# Designing a minibinder for a DUF1320 protein

A phenylalanine, flanked by proline, valine and isoleucine, marks a hydrophobic patch on the DUF1320 domain-containing protein of Lawsonia intracellularis. This target also offers a tryptophan and a polar rim to our 90-residue helical minibinder.

Target sequence: MYVQYKDLQTQFGEAEMLALCGDEDGNIDMPRLTEVINQASSEADSYLGKRYIVPVEPVPPVLRFIVGDMVRYRLTSAEALETSLIVQRYQQAIAWLIKVSQGEIVLPLPTVNSEEQMVVIDAGTRLWKVTGARYKKAQETPLPARLTI

Starting binder: DDDDDDEDDDEEDEEEREELLARLEQLIREGYREMGDEDPEEAWERYREYFESFTVPELREMVEYWSFLVETARETRELLERRRRRRRRR

Co-folded model of the target and the binder:
């Protein structure tokens, strides 16, 4: 979804990728890698979706490395996680995503608020903006919505 | 890079690009060396080739990202050192 094998090879190198996700023939286990990429991408979407339409497009280059660290974390055995580097990189990726979800880091992408596509601040405000026909709670004013003729 | 670009703008962009790449090299080498993960020089060789296709704004984003990585790694190490000191004193 957000990363391809070529991005992971750049980030970690071919030898590490074969160690993480290689098959017995010395090739990358692409079905397994694809599943893990989808899992990591969905996890990233749970943070991104608070401010952006997911899946994001175009994919910011930084997000490729963020999800790449999450992929490596998911591919790493519990024994190898004792090194703490991979766990630390994963925690940094999550911290970055949290800052995006809070608006501290802004991506060059349309946000859900800029489109008014999901507004839970005030349902009445959304009705006013979306319909244009105006939900008339104030029936005490018999004037039609034609004042702007 | 384009026919419509001002020559002064092209020279400024190229100078900034070189500065950003130099900064990225410093940050990425520091990040890999501090973590002890792999040879920082080998890592930078892969990143340098990868960044050849990046625009100047994308390189600015990468500098911010790698600065964030290095900063948070230092903060985590400092917190762990403080926990070890307090545990030792108990």
């Amino acid at each position: 979804m957000y990363v391809q094998y070529k991005d992971l090879q750049t980030q970690f190198g071919e030898a590490e990728m074969l160690a993480l996700c290689g098959d017995e023939d010395g090739n990358i286990d692409m079905p397994r890698l694809t599943e893990v990429i989808n899992q990591a991408s969905s996890e990233a979407d749970s943070y991104l979706g608070k401010r952006y339409i997911v899946p994001v497009e175009p994919v910011p280059p930084v997000l490729r490395f963020i999800v790449g660290d999450m992929v490596r974390y998911r591919l790493t055995s519990a024994e190898a996680l004792e090194t703490s580097l991979i766990v630390q990189r994963y925690q940094q990726a999550i911290a970055w995503l949290i800052k995006v979800s809070q608006g501290e880091i802004v991506l060059p992408l349309p946000t859900v608020n800029s489109e008014e596509q999901m507004v839970v601040i005030d349902a009445g405000t959304r009705l006013w903006k979306v319909t244009g026909a105006r939900y008339k709670k104030a029936q005490e004013t018999p004037l039609p919505a034609r004042l702007t003729i | 890079d384009d026919d419509d670009d001002d020559e002064d703008d092209d020279e400024e962009d190229e100078e900034e690009r070189e500065e950003l790449l130099a900064r990225l090299e410093q940050l990425i080498r520091e990040g890999y060396r501090e973590m002890g993960d792999e040879d920082p020089e080998e890592a930078w060789e892969r990143y340098r080739e990868y960044f050849e296709s990046f625009t100047v704004p994308e390189l600015r984003e990468m500098v911010e990202y790698w600065s964030f990585l290095v900063e948070t790694a230092r903060e985590t190490r400092e917190l762990l050192e403080r926990r070890r000191r307090r545990r030792r004193r108990r």

All structures and changes in binding described here are predictions, not measurements. Each mutant is compared with the parent, the best design so far. Residues belong to the binder unless introduced as the target's.

## Helices 1 and 3 at the rim

Q: Met35 rests against target Leu85 and Gln88, and Trp66 grazes target Arg89. What does M35F+W66D do?

A: The mutant underperforms in silico. Asp66 forms a salt bridge with target Arg89, but Phe35 keeps only target Leu85. The pose shifts, and Tyr32 and Tyr50 lose hydrogen bonds, which may outweigh the new charge pair.

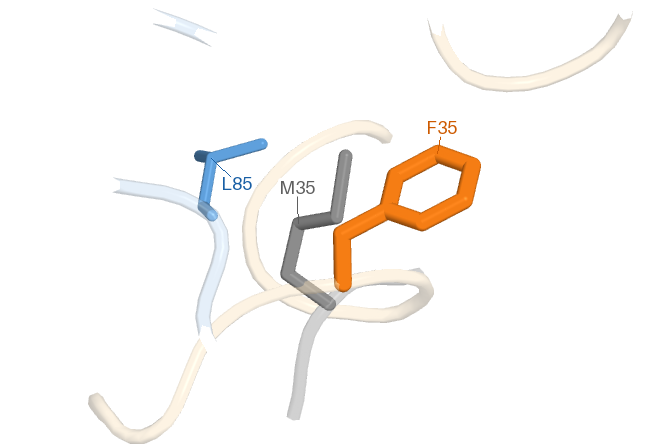
M35F beside target Leu85, with the old binder laid onto the new pose (old side chain gray, new orange, target blue). Throughout, dashed lines are the polar contacts of just the one model drawn; the discussion ignores those that don't recur across predictions.

Q: Asp37 pairs with target Arg72 and lies near target Leu85 and Glu16. Phe54 touches target Pro61, Met62 covers target Val62 and Phe65, and Thr76 skims target Gln88. What about D37T+F54M+M62L+T76D?

A: Predicted binding is about unchanged. Thr37 loses contact, while Met54 and Leu62 keep the hydrophobic patch covered and Asp76 meets target Gln88. Relief from the like charge of target Glu16 may offset the lost salt bridge.

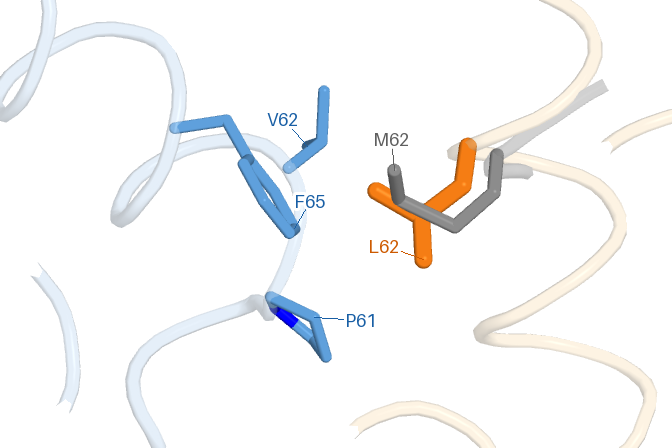
M62L with target Pro61, Val62 and Phe65.

Q: Gly31 and Thr76 only just reach target Arg89 and Gln88, respectively. How does G31D+T76L fare?

A: It is a far better predicted binder and becomes the parent. Asp31 forms a salt bridge with target Arg89, and Leu76 settles against target Gln88. Tyr65 also gains target Trp96, and Trp66 gains target Phe65. Charge pairing and added nonpolar surface plausibly help, though neither mutation is tested alone.

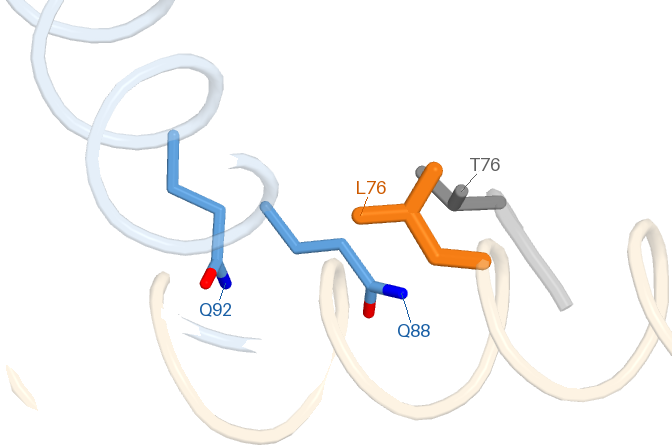
T76L with target Gln88 and Gln92.

## Around the hydrophobic patch

Q: Met35 touches target Leu85 and Arg89, and Tyr50 hydrogen-bonds to target Asp7 and Arg64. Glu61 brushes target Val62 and Pro108, while Leu69 lies against target Arg89 and Gln92. What follows from M35L+Y50R+E61K+L69I?

A: A much weaker binder is expected. Lys61 bonds to the backbone of target Val106, but Arg50 lacks the tyrosine's hydrogen bonds, and neither Leu35 nor Ile69 packs against target Arg89. Isoleucine, branched near the backbone, may fit position 69 poorly.

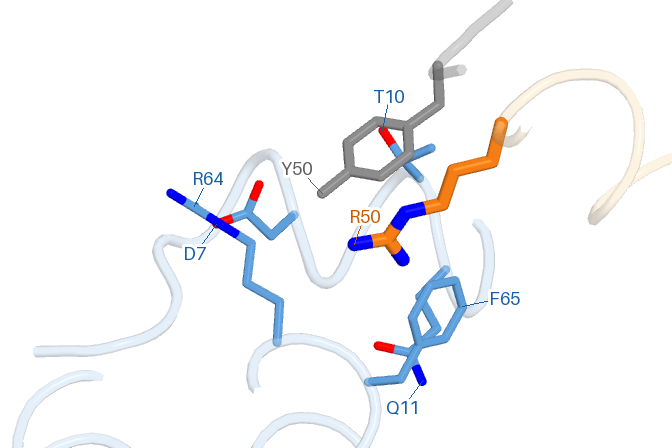
Y50R with target Asp7, Thr10, Arg64 and Phe65.

Q: With Met35 on target Leu85 and Arg89, and Met62 on target Pro61, Val62 and Phe65, what does M35D+M62L change?

A: This is a poorer predicted binder. Leu62 preserves its contacts, whereas Asp35 retains only target Leu85. A carboxylate against that leucine is a likely cost.

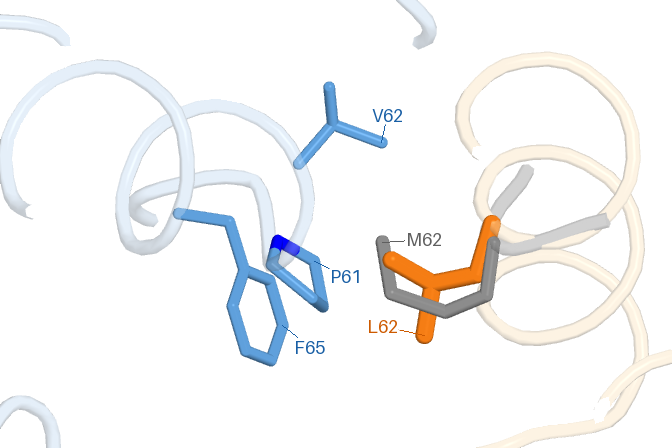
M62L beside target Pro61, Val62 and Phe65.

Q: M35L+Y50A replaces that same methionine, along with the ring touching target Asp7, Thr10, Arg64 and Phe65. What happens?

A: The mutant roughly matches the parent in silico. Leu35 keeps target Leu85, and Ala50 scarcely reaches target Thr10. Tyr50 appears dispensable, although new packing by Arg46 and Tyr47 may compensate.

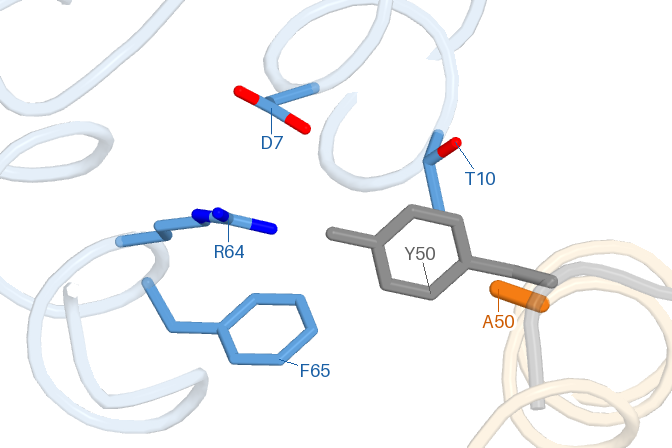
Y50A with target Asp7, Thr10, Arg64 and Phe65.

## The faces of helices 2 and 3

Q: Tyr47 touches target Thr10 and Phe65, and Leu76 meets target Gln88. Tyr65 spans target Val62, Phe65, Ile66 and Trp96, while Phe68 covers target Gln92, Ala95, Trp96 and Lys99. How does Y47W+Y65L+F68M+L76A compare?

A: It underperforms heavily in silico. The pose shifts, Leu65 holds only target Val62, and Met68 has no lasting contact. Trp47 and Ala76 keep their partners, so losing the broad rings at 65 and 68 is a plausible cause.

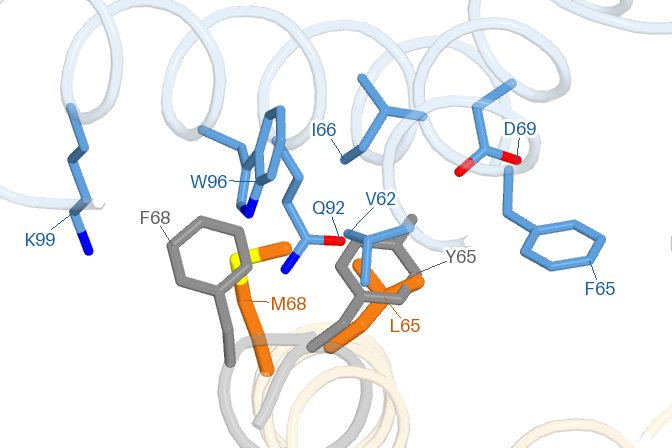
Y65L+F68M with target Val62, Phe65, Ile66, Trp96 and Lys99.

Q: Tyr47 sits on target Thr10 and Phe65, and Leu69 on target Arg89 and Gln92. What if Y47W+L69Y enlarges both?

A: The result is a far poorer predicted binder. Trp47 adds target Gln11 and Tyr69 hydrogen-bonds to target Asp69, yet Tyr65 loses target Trp96 and Trp66 loses target Phe65. The extra bulk may disturb neighboring aromatic packing.

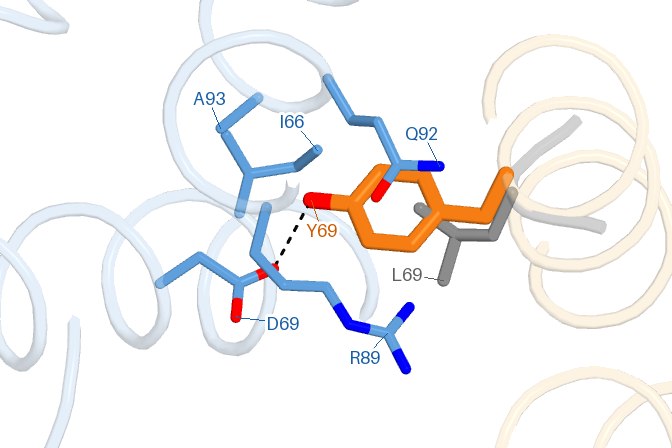
L69Y with target Asp69, Arg89 and Gln92.

Q: Arg46 bonds to the backbone of target Gln9 and Thr10, Glu58 touches target Pro61, Tyr65 covers the hydrophobic patch, and Leu76 meets target Gln88. What comes of R46L+E58V+Y65K+L76D?

A: This mutant is expected to be a much weaker binder. It cannot be placed reliably on the target, so contacts offer no explanation. Putting a charged lysine on the hydrophobic patch is one possible cause.

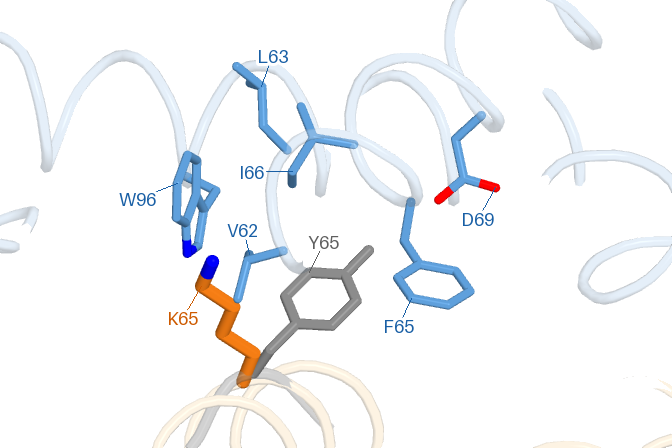
Y65K laid onto the parent's pose, with target Val62, Phe65, Ile66 and Trp96.

Q: Gln26 has no stable partner, Tyr47 and Tyr50 share target Thr10 and Phe65, and Glu61 brushes target Val62 and Pro108. What does Q26E+Y47L+Y50D+E61G do?

A: Computed binding stays about level. Leu47 keeps the tyrosine's contacts, Asp50 and Gly61 touch only lightly, and Glu26 remains unengaged. Leucine seems to supply enough nonpolar surface at 47.

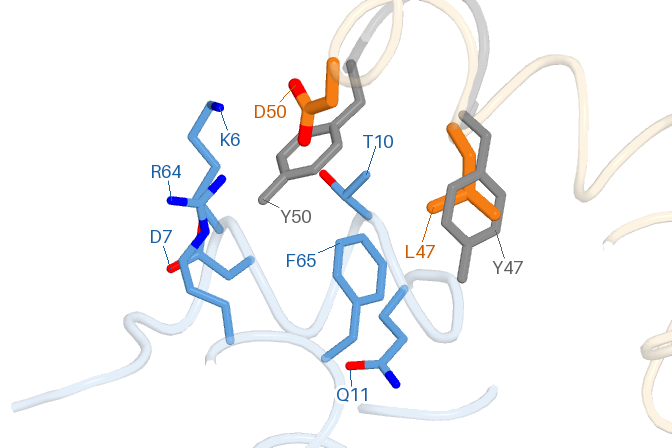
Y50D+Y47L with target Asp7, Thr10, Arg64 and Phe65.

Q: Arg46 and Tyr47 both meet target Thr10, while Tyr65 and Phe68 share target Trp96. How does R46K+Y47H+Y65E+F68K perform?

A: It underperforms in silico and adopts a different pose. Lys46 and His47 move to the region of target Ile105, Glu65 touches target Pro61, and Lys68 is disengaged. Charged replacements for the rings probably suit the original nonpolar site poorly.

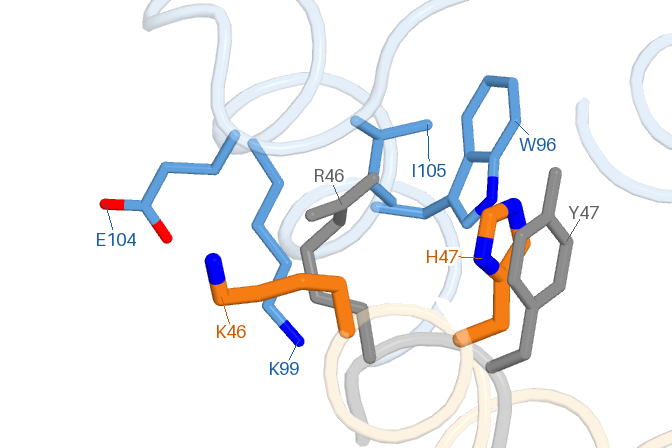
R46K+Y47H with target Trp96, Lys99, Glu104 and Ile105, the old binder laid onto the new pose.

## Near the target's tryptophan

Q: Tyr32 bonds to the backbone of target Gln11, Phe68 covers target Trp96 and its neighbors, and Pro57 and Arg60 lack steady partners. What about Y32E+P57A+R60P+F68V?

A: A far poorer predicted binder results. None of the new residues holds the target, and Tyr50 loses its hydrogen bonds. Both missing rings may matter, and a proline at 60 could distort helix 3.

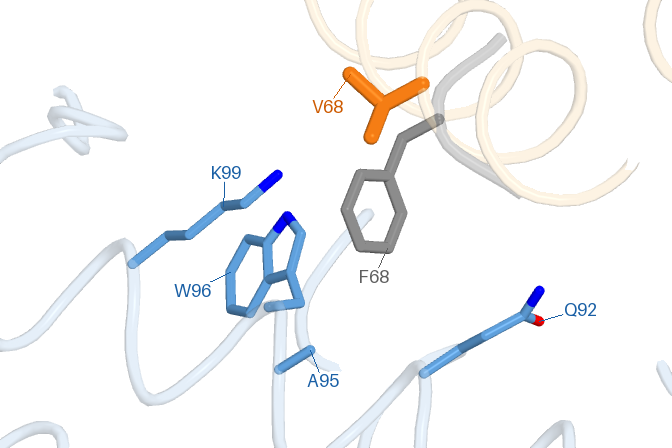
F68V with target Gln92, Ala95, Trp96 and Lys99.

Q: What if Y32L+F68A changes just those two rings, which meet target Gln11 and Trp96, respectively?

A: The mutant is expected to be a weaker binder. Neither replacement keeps contact, and Thr72 loses its hydrogen bond to target Gln92. At least one ring apparently matters, but their effects are not separated.

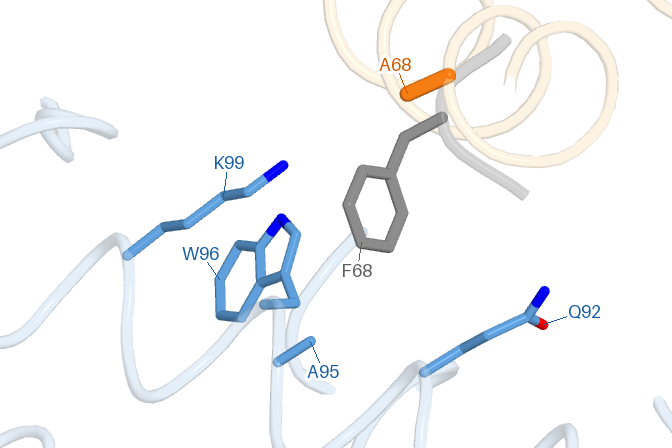
F68A with target Gln92, Ala95, Trp96 and Lys99.

Q: Glu61 grazes target Val62 and Pro108, and Phe68 lies across target Gln92, Ala95, Trp96 and Lys99. How does E61D+F68V fare?

A: It underperforms in silico by a wide margin. Asp61 just reaches target Val62. Val68 merely brushes target Gln92, and Leu69 loses its hold on that glutamine. Valine is probably too short to replace the ring, and both new residues are poor helix formers.

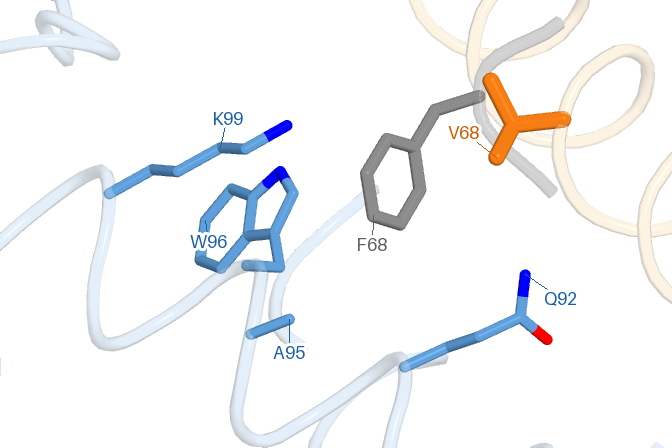
F68V beside target Gln92, Ala95, Trp96 and Lys99.

## The polar rim and outer positions

Q: Asp31 pairs with target Arg89, and Leu69 contacts target Arg89 and Gln92. What is the effect of D31N+L69F?

A: The mutant is a much poorer predicted binder. Neutral Asn31 loses the salt bridge, and Phe69 loses the backbone hydrogen bond to target Gln92. As in the Tyr69 mutant, Tyr65 and Trp66 shed aromatic contacts, so both lost charge and crowding may contribute.

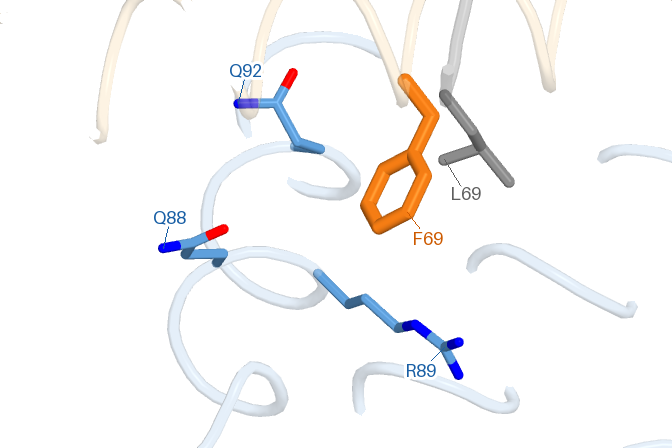
L69F with target Gln88, Arg89 and Gln92.

Q: Glu34 skims target Leu85, and Glu61 skims target Val62 and Pro108. What happens when E34W+E61L makes both hydrophobic?

A: Expect a weaker binder. Leu61 packs against target Pro108, but Trp34 stays marginal, and Arg46, Tyr47 and Tyr50 each lose some packing. That loosening of helix 2 may outweigh the gain.

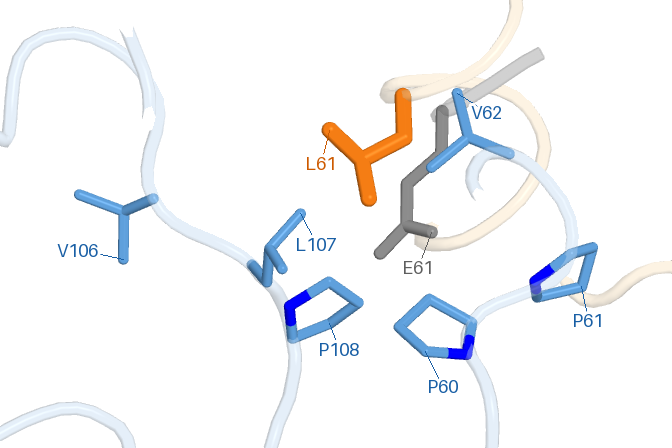
E61L with target Pro61, Val62 and Pro108.

Q: Tyr47 rests on target Thr10 and Phe65, while Glu11, Pro57 and Leu80 make no sustained contact. What does E11P+Y47L+P57V+L80R bring?

A: This mutant outperforms the parent in silico and replaces it. Arg80 hydrogen-bonds to target Gln88, Leu47 keeps its partners, and Phe51 reaches target Phe65. Pro11 and Val57 stay off the target, and Tyr32 and Tyr50 lose hydrogen bonds. Arginine's long polar reach may help, but no single mutation can be credited.

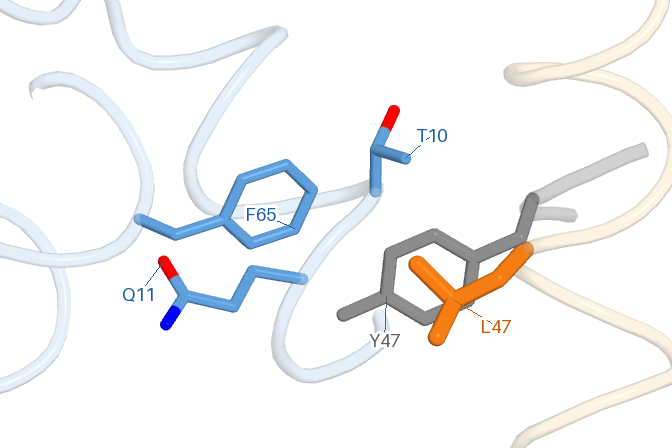
Y47L with target Thr10, Gln11 and Phe65.

## The whole interface

The best design carries G31D+T76L and E11P+Y47L+P57V+L80R, and is a far better predicted binder than the start.

Final binder: DDDDDDEDDDPEDEEEREELLARLEQLIREDYREMGDEDPEEAWERLREYFESFTVVELREMVEYWSFLVETARELRELRERRRRRRRRR

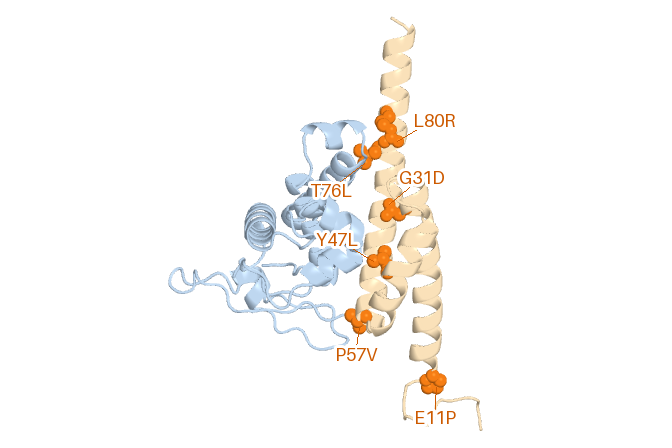
The final complex, with the target pale blue, the binder pale orange and side chains that differ from the start as orange spheres.

The predictions favor an aromatic center on helix 3: Tyr65 against target Val62, Phe65, Ile66 and Trp96, and Phe68 against target Ala95, Trp96 and Lys99. Leucine suits position 69, beside target Gln92. Nonpolar residues at 47, 51, 54, 62 and 66 complete the cover over target Pro61 and Phe65.

At the rim, they favor an acidic residue at 31 for target Arg89, methionine or leucine at 35 for target Leu85, and Leu76 with Arg80 along target Gln88. Position 50 tolerates alanine or aspartate.

Because the mutations come in groups, these preferences are inferences. The predictions argue against small, aliphatic or charged replacements for the rings at 65 and 68, an aromatic residue or isoleucine at 69, and new edge contacts made at the expense of central packing.